Researcher: What surface does the nanobody cover on this target, a DUF4440 domain-containing protein from Cytophagales?

Target: MKMYNLYFQNLVKASTSRIILRTQLVALCTCFCLTFGMGQTAKQKQEGLARSSKLFQALEKRDSLLFELAFNQQNAKGTDSLLHEDFEFYHDQGGLTDSKEKFLGKFKSTSGAKYKPLRKLQKNTLQLFPLYDRGKLYGLIQKGIHEFYMVDSAQKAHLTGSAKFTHLWIKQEDRWCLKRVLSYDHQEAKKD

Starting nanobody: QVQLQESGGGLVQAGGSLRLSCAASGGIDSVYVMGWFRQAPGKEREFVAASYGIGFLIYYADSVRGRFTISRDNAKNTVYLEMNSLKPEDTAVYYCAARPPTSKSLRPAEGYEFWGQGTQVTVSS

A model of the two together, with the target as the first chain:
């Protein structure tokens, strides 16, 4: 009688372990298939470079660096290192800035400012389109929507406006240099 | 203490142009909004244009869009209003104003902390 109970308990434990392993394997396979299938069937078409590509990720980082230096900090020297020598800035409200020197000359460091400017790229709006000349990658068109904030002394961010942007990046040697900035469809903050 | 000083007002024929200047003294923060309001006789002071010091965030009243251009020179702490294609309806005292940044509209005058003395613009037909 003790021998049959021990044997039955061992069979139940072995069956439970196999059921648990199969259930975990099926759940992992089901989650992978569902995640993969939902990504394939519900995914909006990504125009331009895939977000997973190394080039997209590199330019996403360069976009963040650009606005950290040129908008958040107003760091003229740092920004200059990102700009093409023939840089131009087109603004739908502020007009044309037709040289790098004029653009950088308007900077005044935000170090010590009571309010801190902050630019945020609107999630999932960044698109990149490669430019080729006879098979050679020479540039990128970068598009998106971004939002502008001012951060108060309590570290709370307040939306001040938004805009669409289109940037032309030119490949020079092994660097990406910003040649054209188009900033347009500026909207005031809606909260009033 | 921040002080705003306007110049460049005057009399001009309809269709003409004027350039207003407003110099800020007393250490205005570059992140402050600087802008222009106007007040015609018997009317309330109304928004004309405003510019953030950073990022070229610029806003215009609909009545002046395309005719007026606000610009800013942070090195000189000066804001400009270039007025083109002037109309008799543009006749007013023009005021320079400055305020801290806001998540609210820039159009209401009560948000502005500093004001200039005003400069008269008269547009004859």
């Amino acid at each position: 009688m003790k021998m049959y109970n021990l044997y039955f308990q061992n069979l139940v434990k072995a069956s439970t372990s196999r059921i648990i392993l199969r259930t975990q394997l099926v759940a992992l396979c089901t989650c992978f298939c569902l995640t993969f299938g939902m990504g394939q069937t519900a995914k909006q078409k990504q125009e331009g470079l895939a977000r997973s590509s190394k080039l997209f990720q590199a330019l996403e980082k360069r976009d963040s660096l650009l606005f950290e230096l040129a908008f958040n900090q107003q760091n003229a020297k740092g920004t200059d290192s990102l700009l093409h020598e023939d840089f131009e800035f087109y603004h739908d409200q502020g007009g044309l800035t037709d040289s790098k020197e004029k653009f950088l000359g308007k900077f005044k460091s935000t170090s010590g400012a009571k309010y801190k400017p902050l630019r945020k790229l609107q999630k999932n709006t960044l698109q990149l389109f490669p430019l080729y000349d006879r098979g050679k990658l020479y540039g990128l068109i970068q598009k998106g929507i971004h939002e502008f904030y001012m951060v108060d002394s309590a570290q709370k961010a307040h939306l001040t406006g938004s805009a669409k942007f289109t940037h032309l990046w030119i490949k020079q040697e092994d660097r990406w240099c910003l040649k054209r900035v188009l900033s347009y469809d500026h909207q005031e903050a809606k909260k009033d | 203490q921040v002080q705003l000083q306007e110049s460049g007002g005057g009399l001009v024929q309809a269709g003409g142009s004027l350039r207003l200047s407003c110099a800020a003294s007393g250490g205005i923060d570059s992140v402050y909004v600087m802008g222009w309001f106007r007040q015609a006789p018997g009317k309330e002071r109304e928004f004309v244009a405003a510019s953030y010091g950073i990022g070229f965030l610029i806003y215009y009243a609909d009545s002046v869009r395309g005719r007026f251009t606000i610009s800013r020179d942070n090195a000189k702490n000066t804001v400009y209003l270039e007025m083109n294609s002037l109309k008799p309806e543009d006749t007013a005292v023009y005021y320079c104003a400055a305020r801290p940044p806001t998540s609210k509209s820039l159009r209401p005058a009560e948000g502005y902390e500093f004001w200039g003395q005003g400069t008269q613009v008269t547009v004859s037909s």

Modeller: It covers aromatic-rich strands and helices, along with the loops beside them. Its CDR1 loop meets the target around Y115, CDR2 lies across target F71, F89 and F148, and CDR3 reaches target M150 and E188. Numbering is sequential along each chain, not an antibody scheme. Structures and binding changes alike are computed predictions, not measurements. Each candidate is compared with the template, the best design so far.

Researcher: What comes of I to T at position 54 in CDR2, with R to H at 107 in CDR3?

Modeller: The modelled interface deteriorates sharply, leaving no reliable placement for the nanobody. In the template, I54 rests against target F71, Q74 and P117, while R107 forms a salt bridge with target E188. Losing hydrophobic surface, positive charge or both could be responsible.

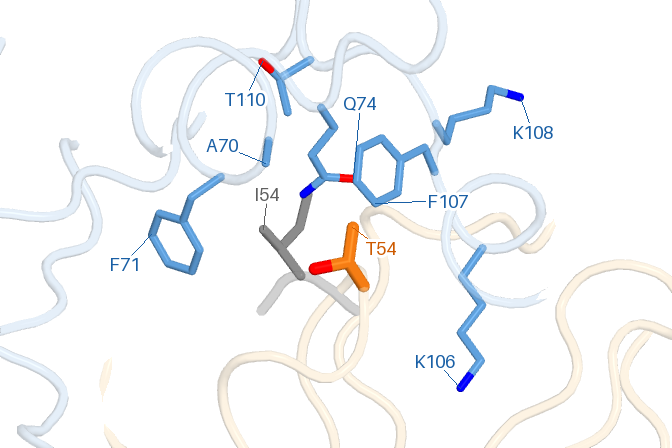
I to T at 54 near target F71 and Q74, with the old side chain gray, the new one orange and target residues blue. Throughout, dashed lines are the polar contacts of just the one model drawn; some don't hold up in repeat predictions, and the text doesn't count them.

Researcher: And V to S at position 31 in CDR1, with L to M at 57 in CDR2?

Modeller: The modelled interaction gets stronger, and this becomes the template. Serine trades valine's broader packing for a hydrogen bond to the backbone of target Y115, while methionine keeps leucine's contact with target F148. A small hydroxyl group plausibly suits that backbone, though neither substitution is isolated.

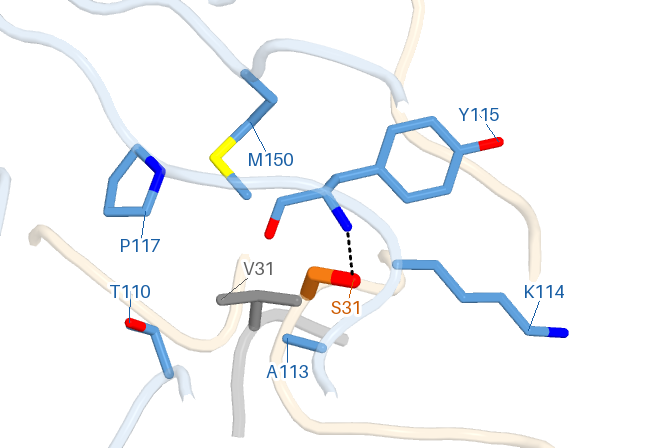
V to S at 31, beside target A113, Y115 and P117.

Researcher: What about M back to L at position 57, with P to R at 101 in CDR3?

Modeller: That is predicted to impair binding severely. Leucine still touches target F148, and arginine retains proline's partners, target Y115 and M150. But the nanobody shifts, and its D29 and S31 lose their hydrogen bonds. Proline's rigidity may help hold the arrangement together.

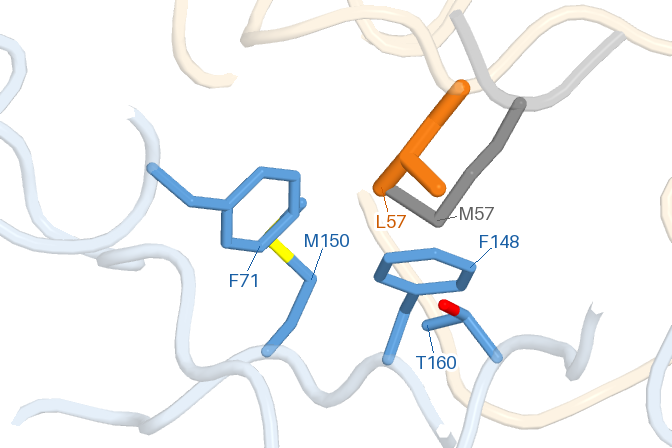
M to L at 57, near target F71 and F148.

Researcher: How does I to L at position 54 fare with M to G at 57?

Modeller: The modelled interaction is about the same, so the template stays. Leucine keeps target P117 and exchanges Q74 for T110. Glycine gives up target F148, and binder F56 loses contacts too. These losses do not explain the unchanged result.

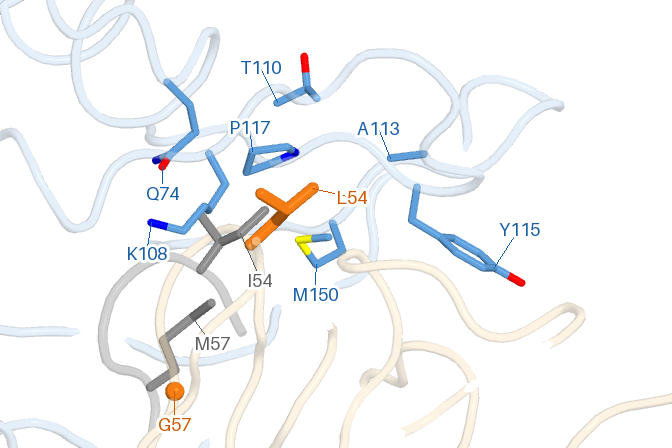
I to L at 54 and M to G at 57, with target Q74, T110 and P117.

Researcher: Suppose D goes to R at position 29 in CDR1, and I to V at 58 in CDR2?

Modeller: The modelled interaction gets weaker. Aspartate touches target A113 and bonds to the K114 backbone, whereas arginine finds no lasting partner, perhaps because it is long and positive beside a lysine. Valine preserves the contact with target Q93.

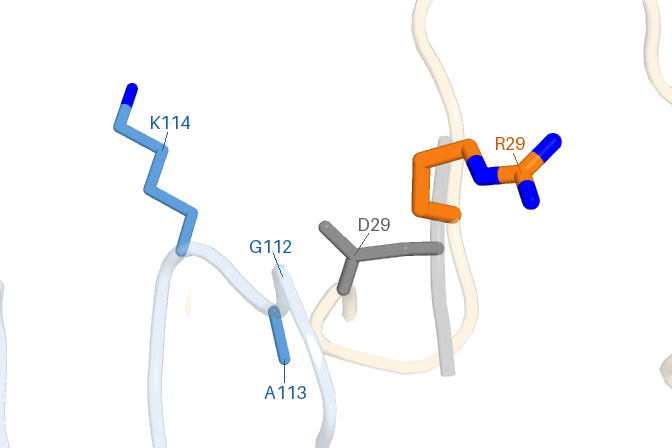
D to R at 29, by target G112, A113 and K114.

Researcher: Within CDR3, what about T to A at position 102 and S to T at 103?

Modeller: Predicted binding holds steady, and neither is carried forward. Position 102 only grazes the target either way. At 103, threonine, another small hydroxyl residue, keeps serine's hydrogen bond to the backbone of target L159.

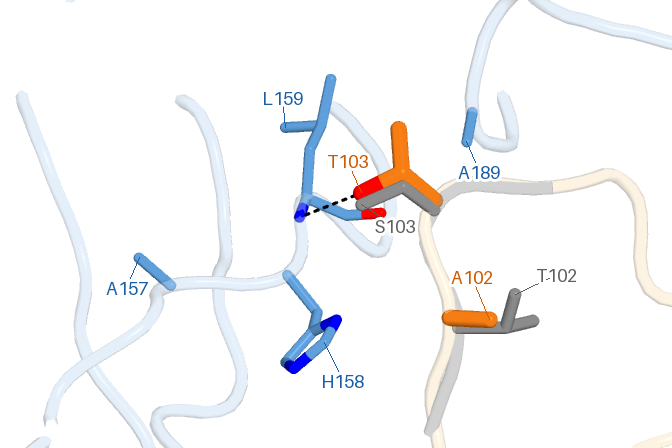
T to A at 102 and S to T at 103, near target H158 and L159.

Researcher: And Y to R at position 52 in CDR2, with S to K at 103?

Modeller: The modelled interface deteriorates. Arginine keeps target T160 but lacks tyrosine's contact with M150, and lysine loses the bond to target L159. Long, positive side chains seem poor replacements here, although their effects cannot be separated.

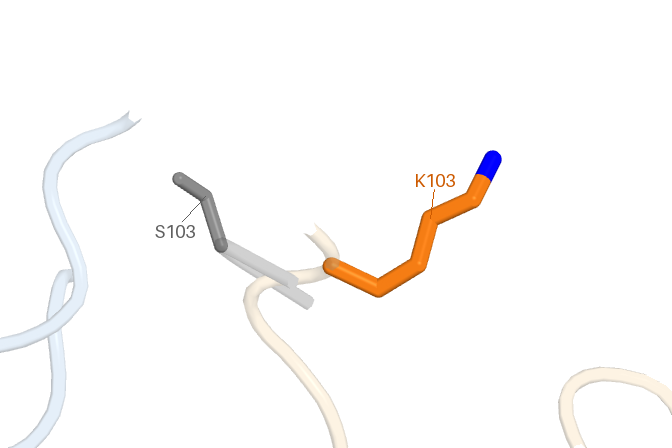
S to K at 103, with the old binder laid onto the new pose and no target residue close enough to draw.

Researcher: What follows from D to G at position 29, with L to F at 106 in CDR3?

Modeller: The modelled interaction gets much weaker. Glycine lets go of target A113 and K114, phenylalanine loses leucine's faint contact with target E188, and the nanobody moves. Both replacements of binder D29 accompany a decline, suggesting that it anchors CDR1.

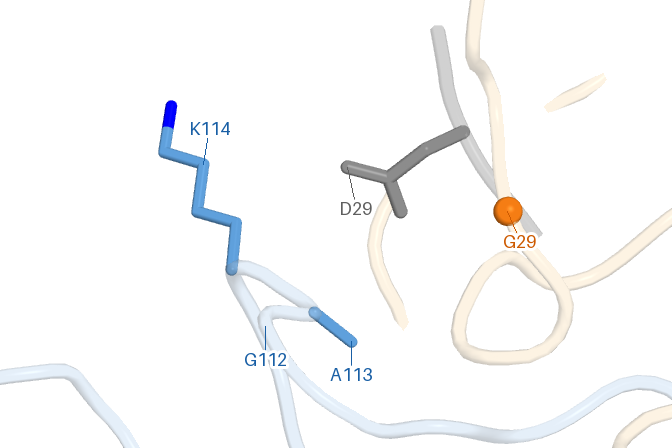
D to G at 29, alongside target A113 and K114.

Researcher: How about F to W at position 56 in CDR2, with S to D at 103?

Modeller: The pair is predicted to improve binding and enters the template. Tryptophan keeps the contacts with target F89, H91 and K106 and adds target F103, so its larger ring may fill this aromatic patch better. Aspartate replaces serine's hydrogen bond with packing against target H158 and L159. Either could contribute.

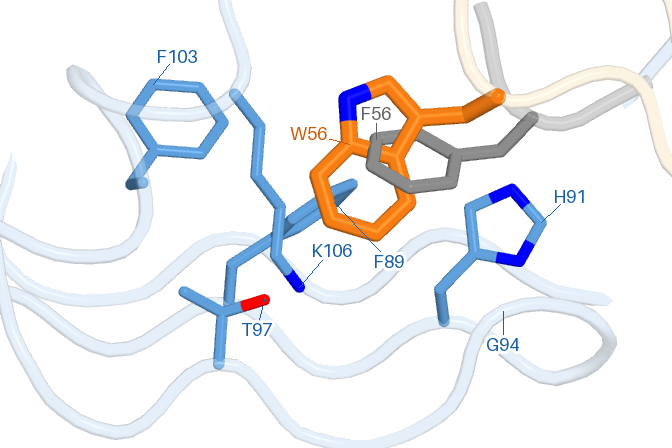
F to W at 56, among target F89, H91, F103 and K106.

Researcher: What of G to P at position 27 in CDR1, with Y to H at 59 in CDR2?

Modeller: The modelled interface is about as good, so the template stands. Proline loses glycine's backbone bond to target K114. Histidine bonds to target E188 in place of tyrosine's bond to T160, and CDR2 gains backbone bonds elsewhere. The gains may offset the losses.

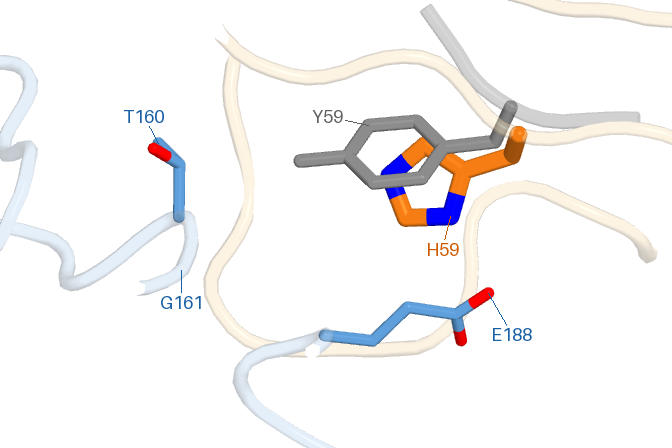
Y to H at 59, near target T160 and E188.

Researcher: And I to L at position 54, with W back to F at 56?

Modeller: This candidate is predicted to impair binding. Leucine loses target P117. Phenylalanine keeps the backbone bond to target H91 but touches target F107 instead of tryptophan's patch. Since leucine appears tolerated in an earlier pairing, the smaller ring is the likelier cause.

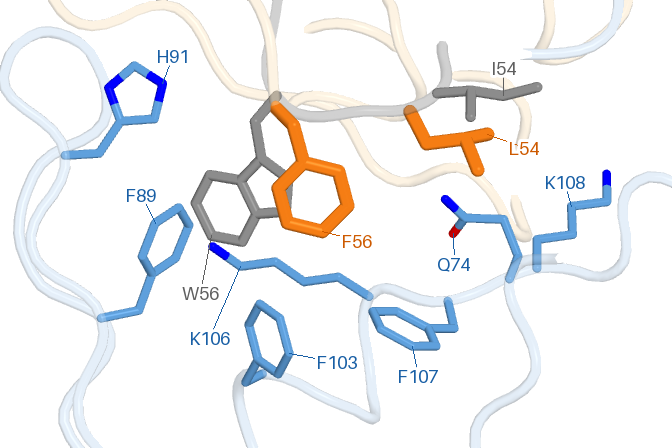
W to F at 56 and I to L at 54, with target Q74, F89, H91 and F107.

Researcher: What happens with I to V at position 54 and D to N at 103?

Modeller: Predicted binding is essentially unchanged, and the template is kept. Valine reaches target Q74 and P117 just as isoleucine does. Asparagine stays against target H158 and L159, adding a bond to the latter's backbone. Similar shapes appear to do similar jobs.

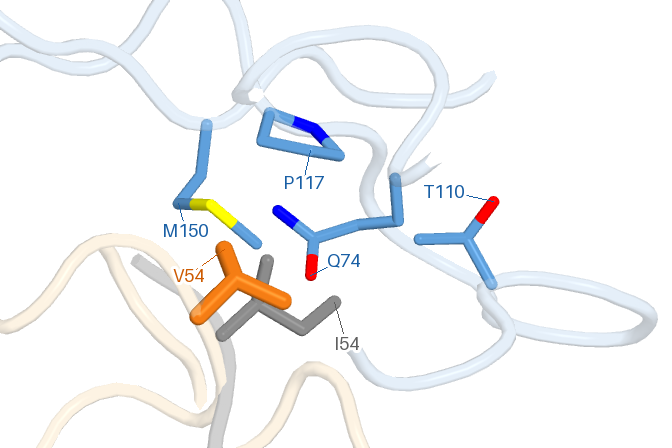
I to V at 54, beside target Q74 and P117.

Researcher: Take S to E at position 31, with R to K at 107. What then?

Modeller: The modelled interaction weakens. Glutamate touches more of the target and bonds to its Q74, but loses serine's bond to the Y115 backbone. Lysine, though positive, does not keep the salt bridge to target E188, which may need arginine's reach and broad charged tip.

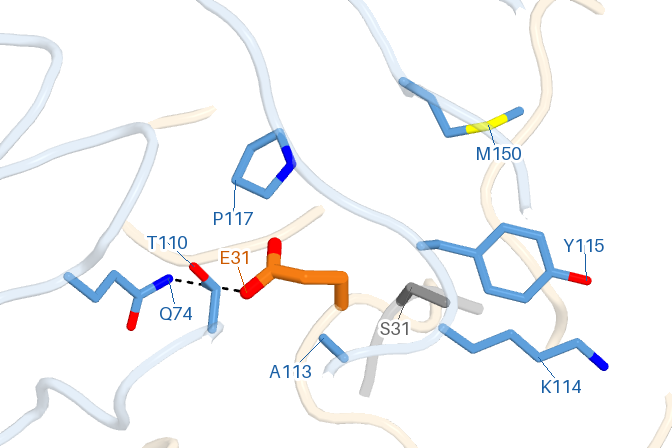
S to E at 31, near target Q74, T110 and Y115.

Researcher: What about I to N at position 58, with P to G at 101?

Modeller: The modelled interface deteriorates greatly. Position 58 only brushes target Q93 before and after, but glycine nearly abandons proline's packing against target Y115 and M150. Removing that ring probably costs both nonpolar contact and loop stiffness, though the other substitution may contribute.

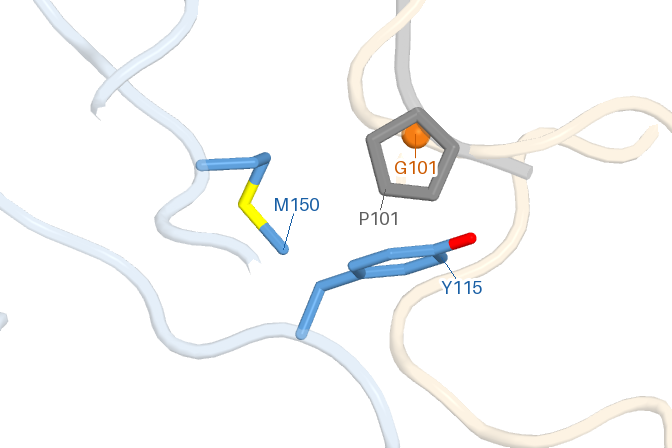
P to G at 101, with target Y115 and M150.

Researcher: And G to F at position 55 in CDR2, with L to H at 106?

Modeller: There is no appreciable change in predicted binding, and neither is adopted. Glycine skims target F71, and phenylalanine merely skims target Q74, so the added ring finds little to cover. Histidine settles against target E188, while binder Y59 loses that contact.

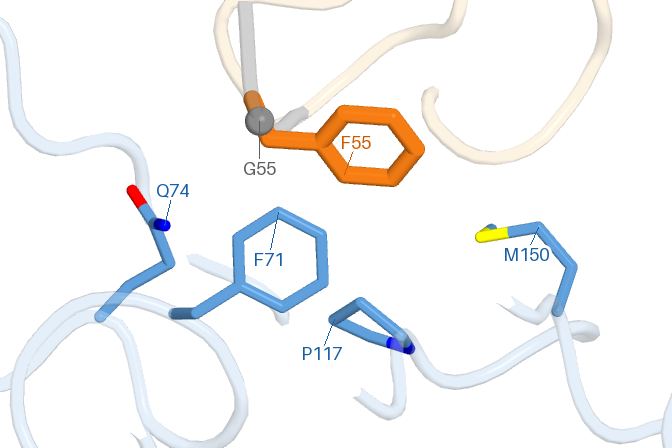
G to F at 55, near target F71 and Q74.

Researcher: In CDR3, how do S to Q at position 105 and G to R at 111 fare?

Modeller: The modelled interface improves, making this the template. Where serine only touches target K191, glutamine hydrogen-bonds to target D192 and the K190 backbone, and its own backbone pairs with that of K191. Arginine reaches target D192, where glycine has no partner. Together they appear to secure the target's charged tail.

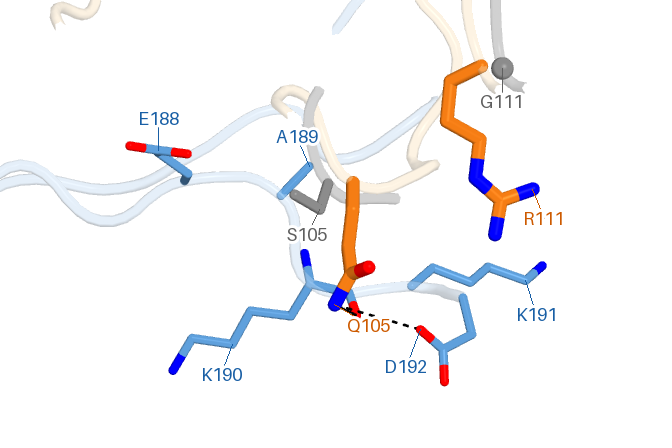
S to Q at 105 and G to R at 111, beside target K190, K191 and D192.

Researcher: What about Y to H at position 52, with D to Q at 103?

Modeller: The modelled interaction gets weaker. Histidine keeps target T160, but glutamine has no stable partner. In this template, binder D103 touches target H158 and L159 and holds target K191 through a salt bridge and a backbone bond, so its charge and short reach may both matter now.

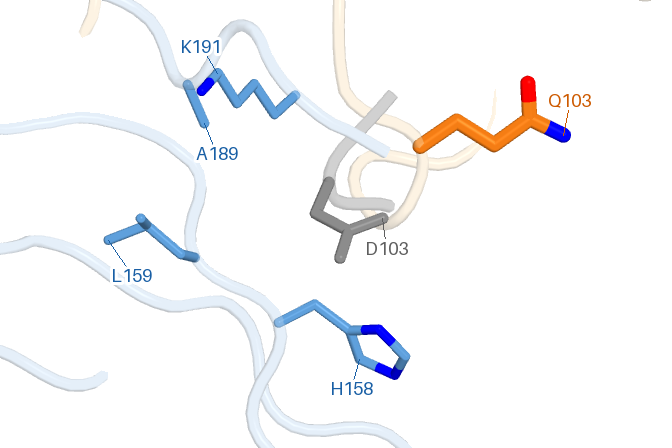
D to Q at 103, near target H158, L159 and K191.

Researcher: And S to F at position 31, with D to Y at 103?

Modeller: These are predicted to impair binding heavily. Phenylalanine spreads over target T110, A113, Y115 and P117 but loses serine's hydrogen bond, and tyrosine loses all of aspartate's contacts. The nanobody shifts, suggesting that one or both rings fit poorly.

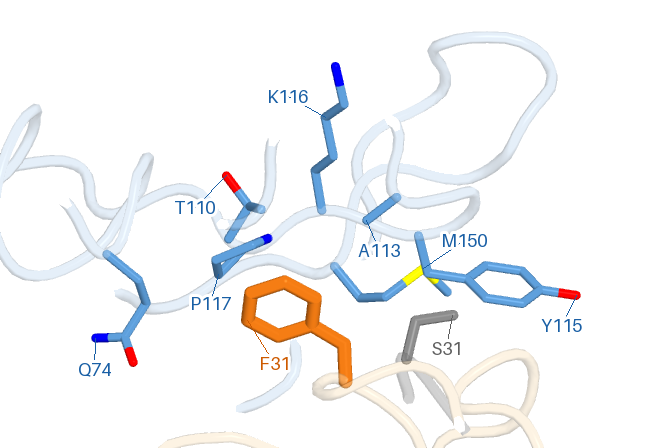
S to F at 31, among target T110, A113, Y115 and P117.

Researcher: Which design comes out best overall?

Modeller: The one carrying V to S at 31, F to W at 56, L to M at 57, S to D at 103, S to Q at 105 and G to R at 111. Its modelled interaction is far stronger than the starting one, and its interface is predicted with confidence.

Final nanobody: QVQLQESGGGLVQAGGSLRLSCAASGGIDSSYVMGWFRQAPGKEREFVAASYGIGWMIYYADSVRGRFTISRDNAKNTVYLEMNSLKPEDTAVYYCAARPPTDKQLRPAERYEFWGQGTQVTVSS

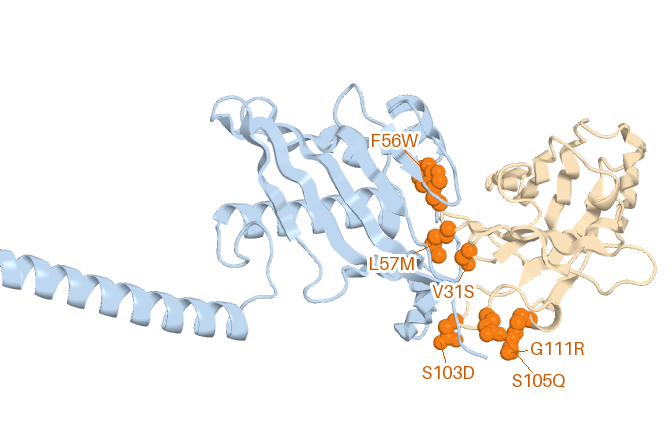
The final complex, with the target pale blue, the binder pale orange and side chains that differ from the start as orange spheres.

Researcher: So what does this target want from a binder?

Modeller: Since the substitutions come in pairs, individual preferences are inferences. In CDR1, the predictions favor D29 and a small, polar S31, bonding to the backbone of target K114 and Y115. In CDR2, they favor tryptophan at 56 for the aromatic patch and an aliphatic residue at 54, with Y52 retained and more latitude at 55, 57 and 59. In CDR3, they favor proline at 101 against target Y115 and M150, a short polar residue at 103, and arginine at 107 for target E188. Binder D103, Q105 and R111 together hold the target's tail.

The predictions discourage bulky residues at 31 or 103 and replacing binder D29, P101 or R107. Extra contact is no guarantee of stronger predicted binding, especially when it displaces a backbone hydrogen bond or a salt bridge.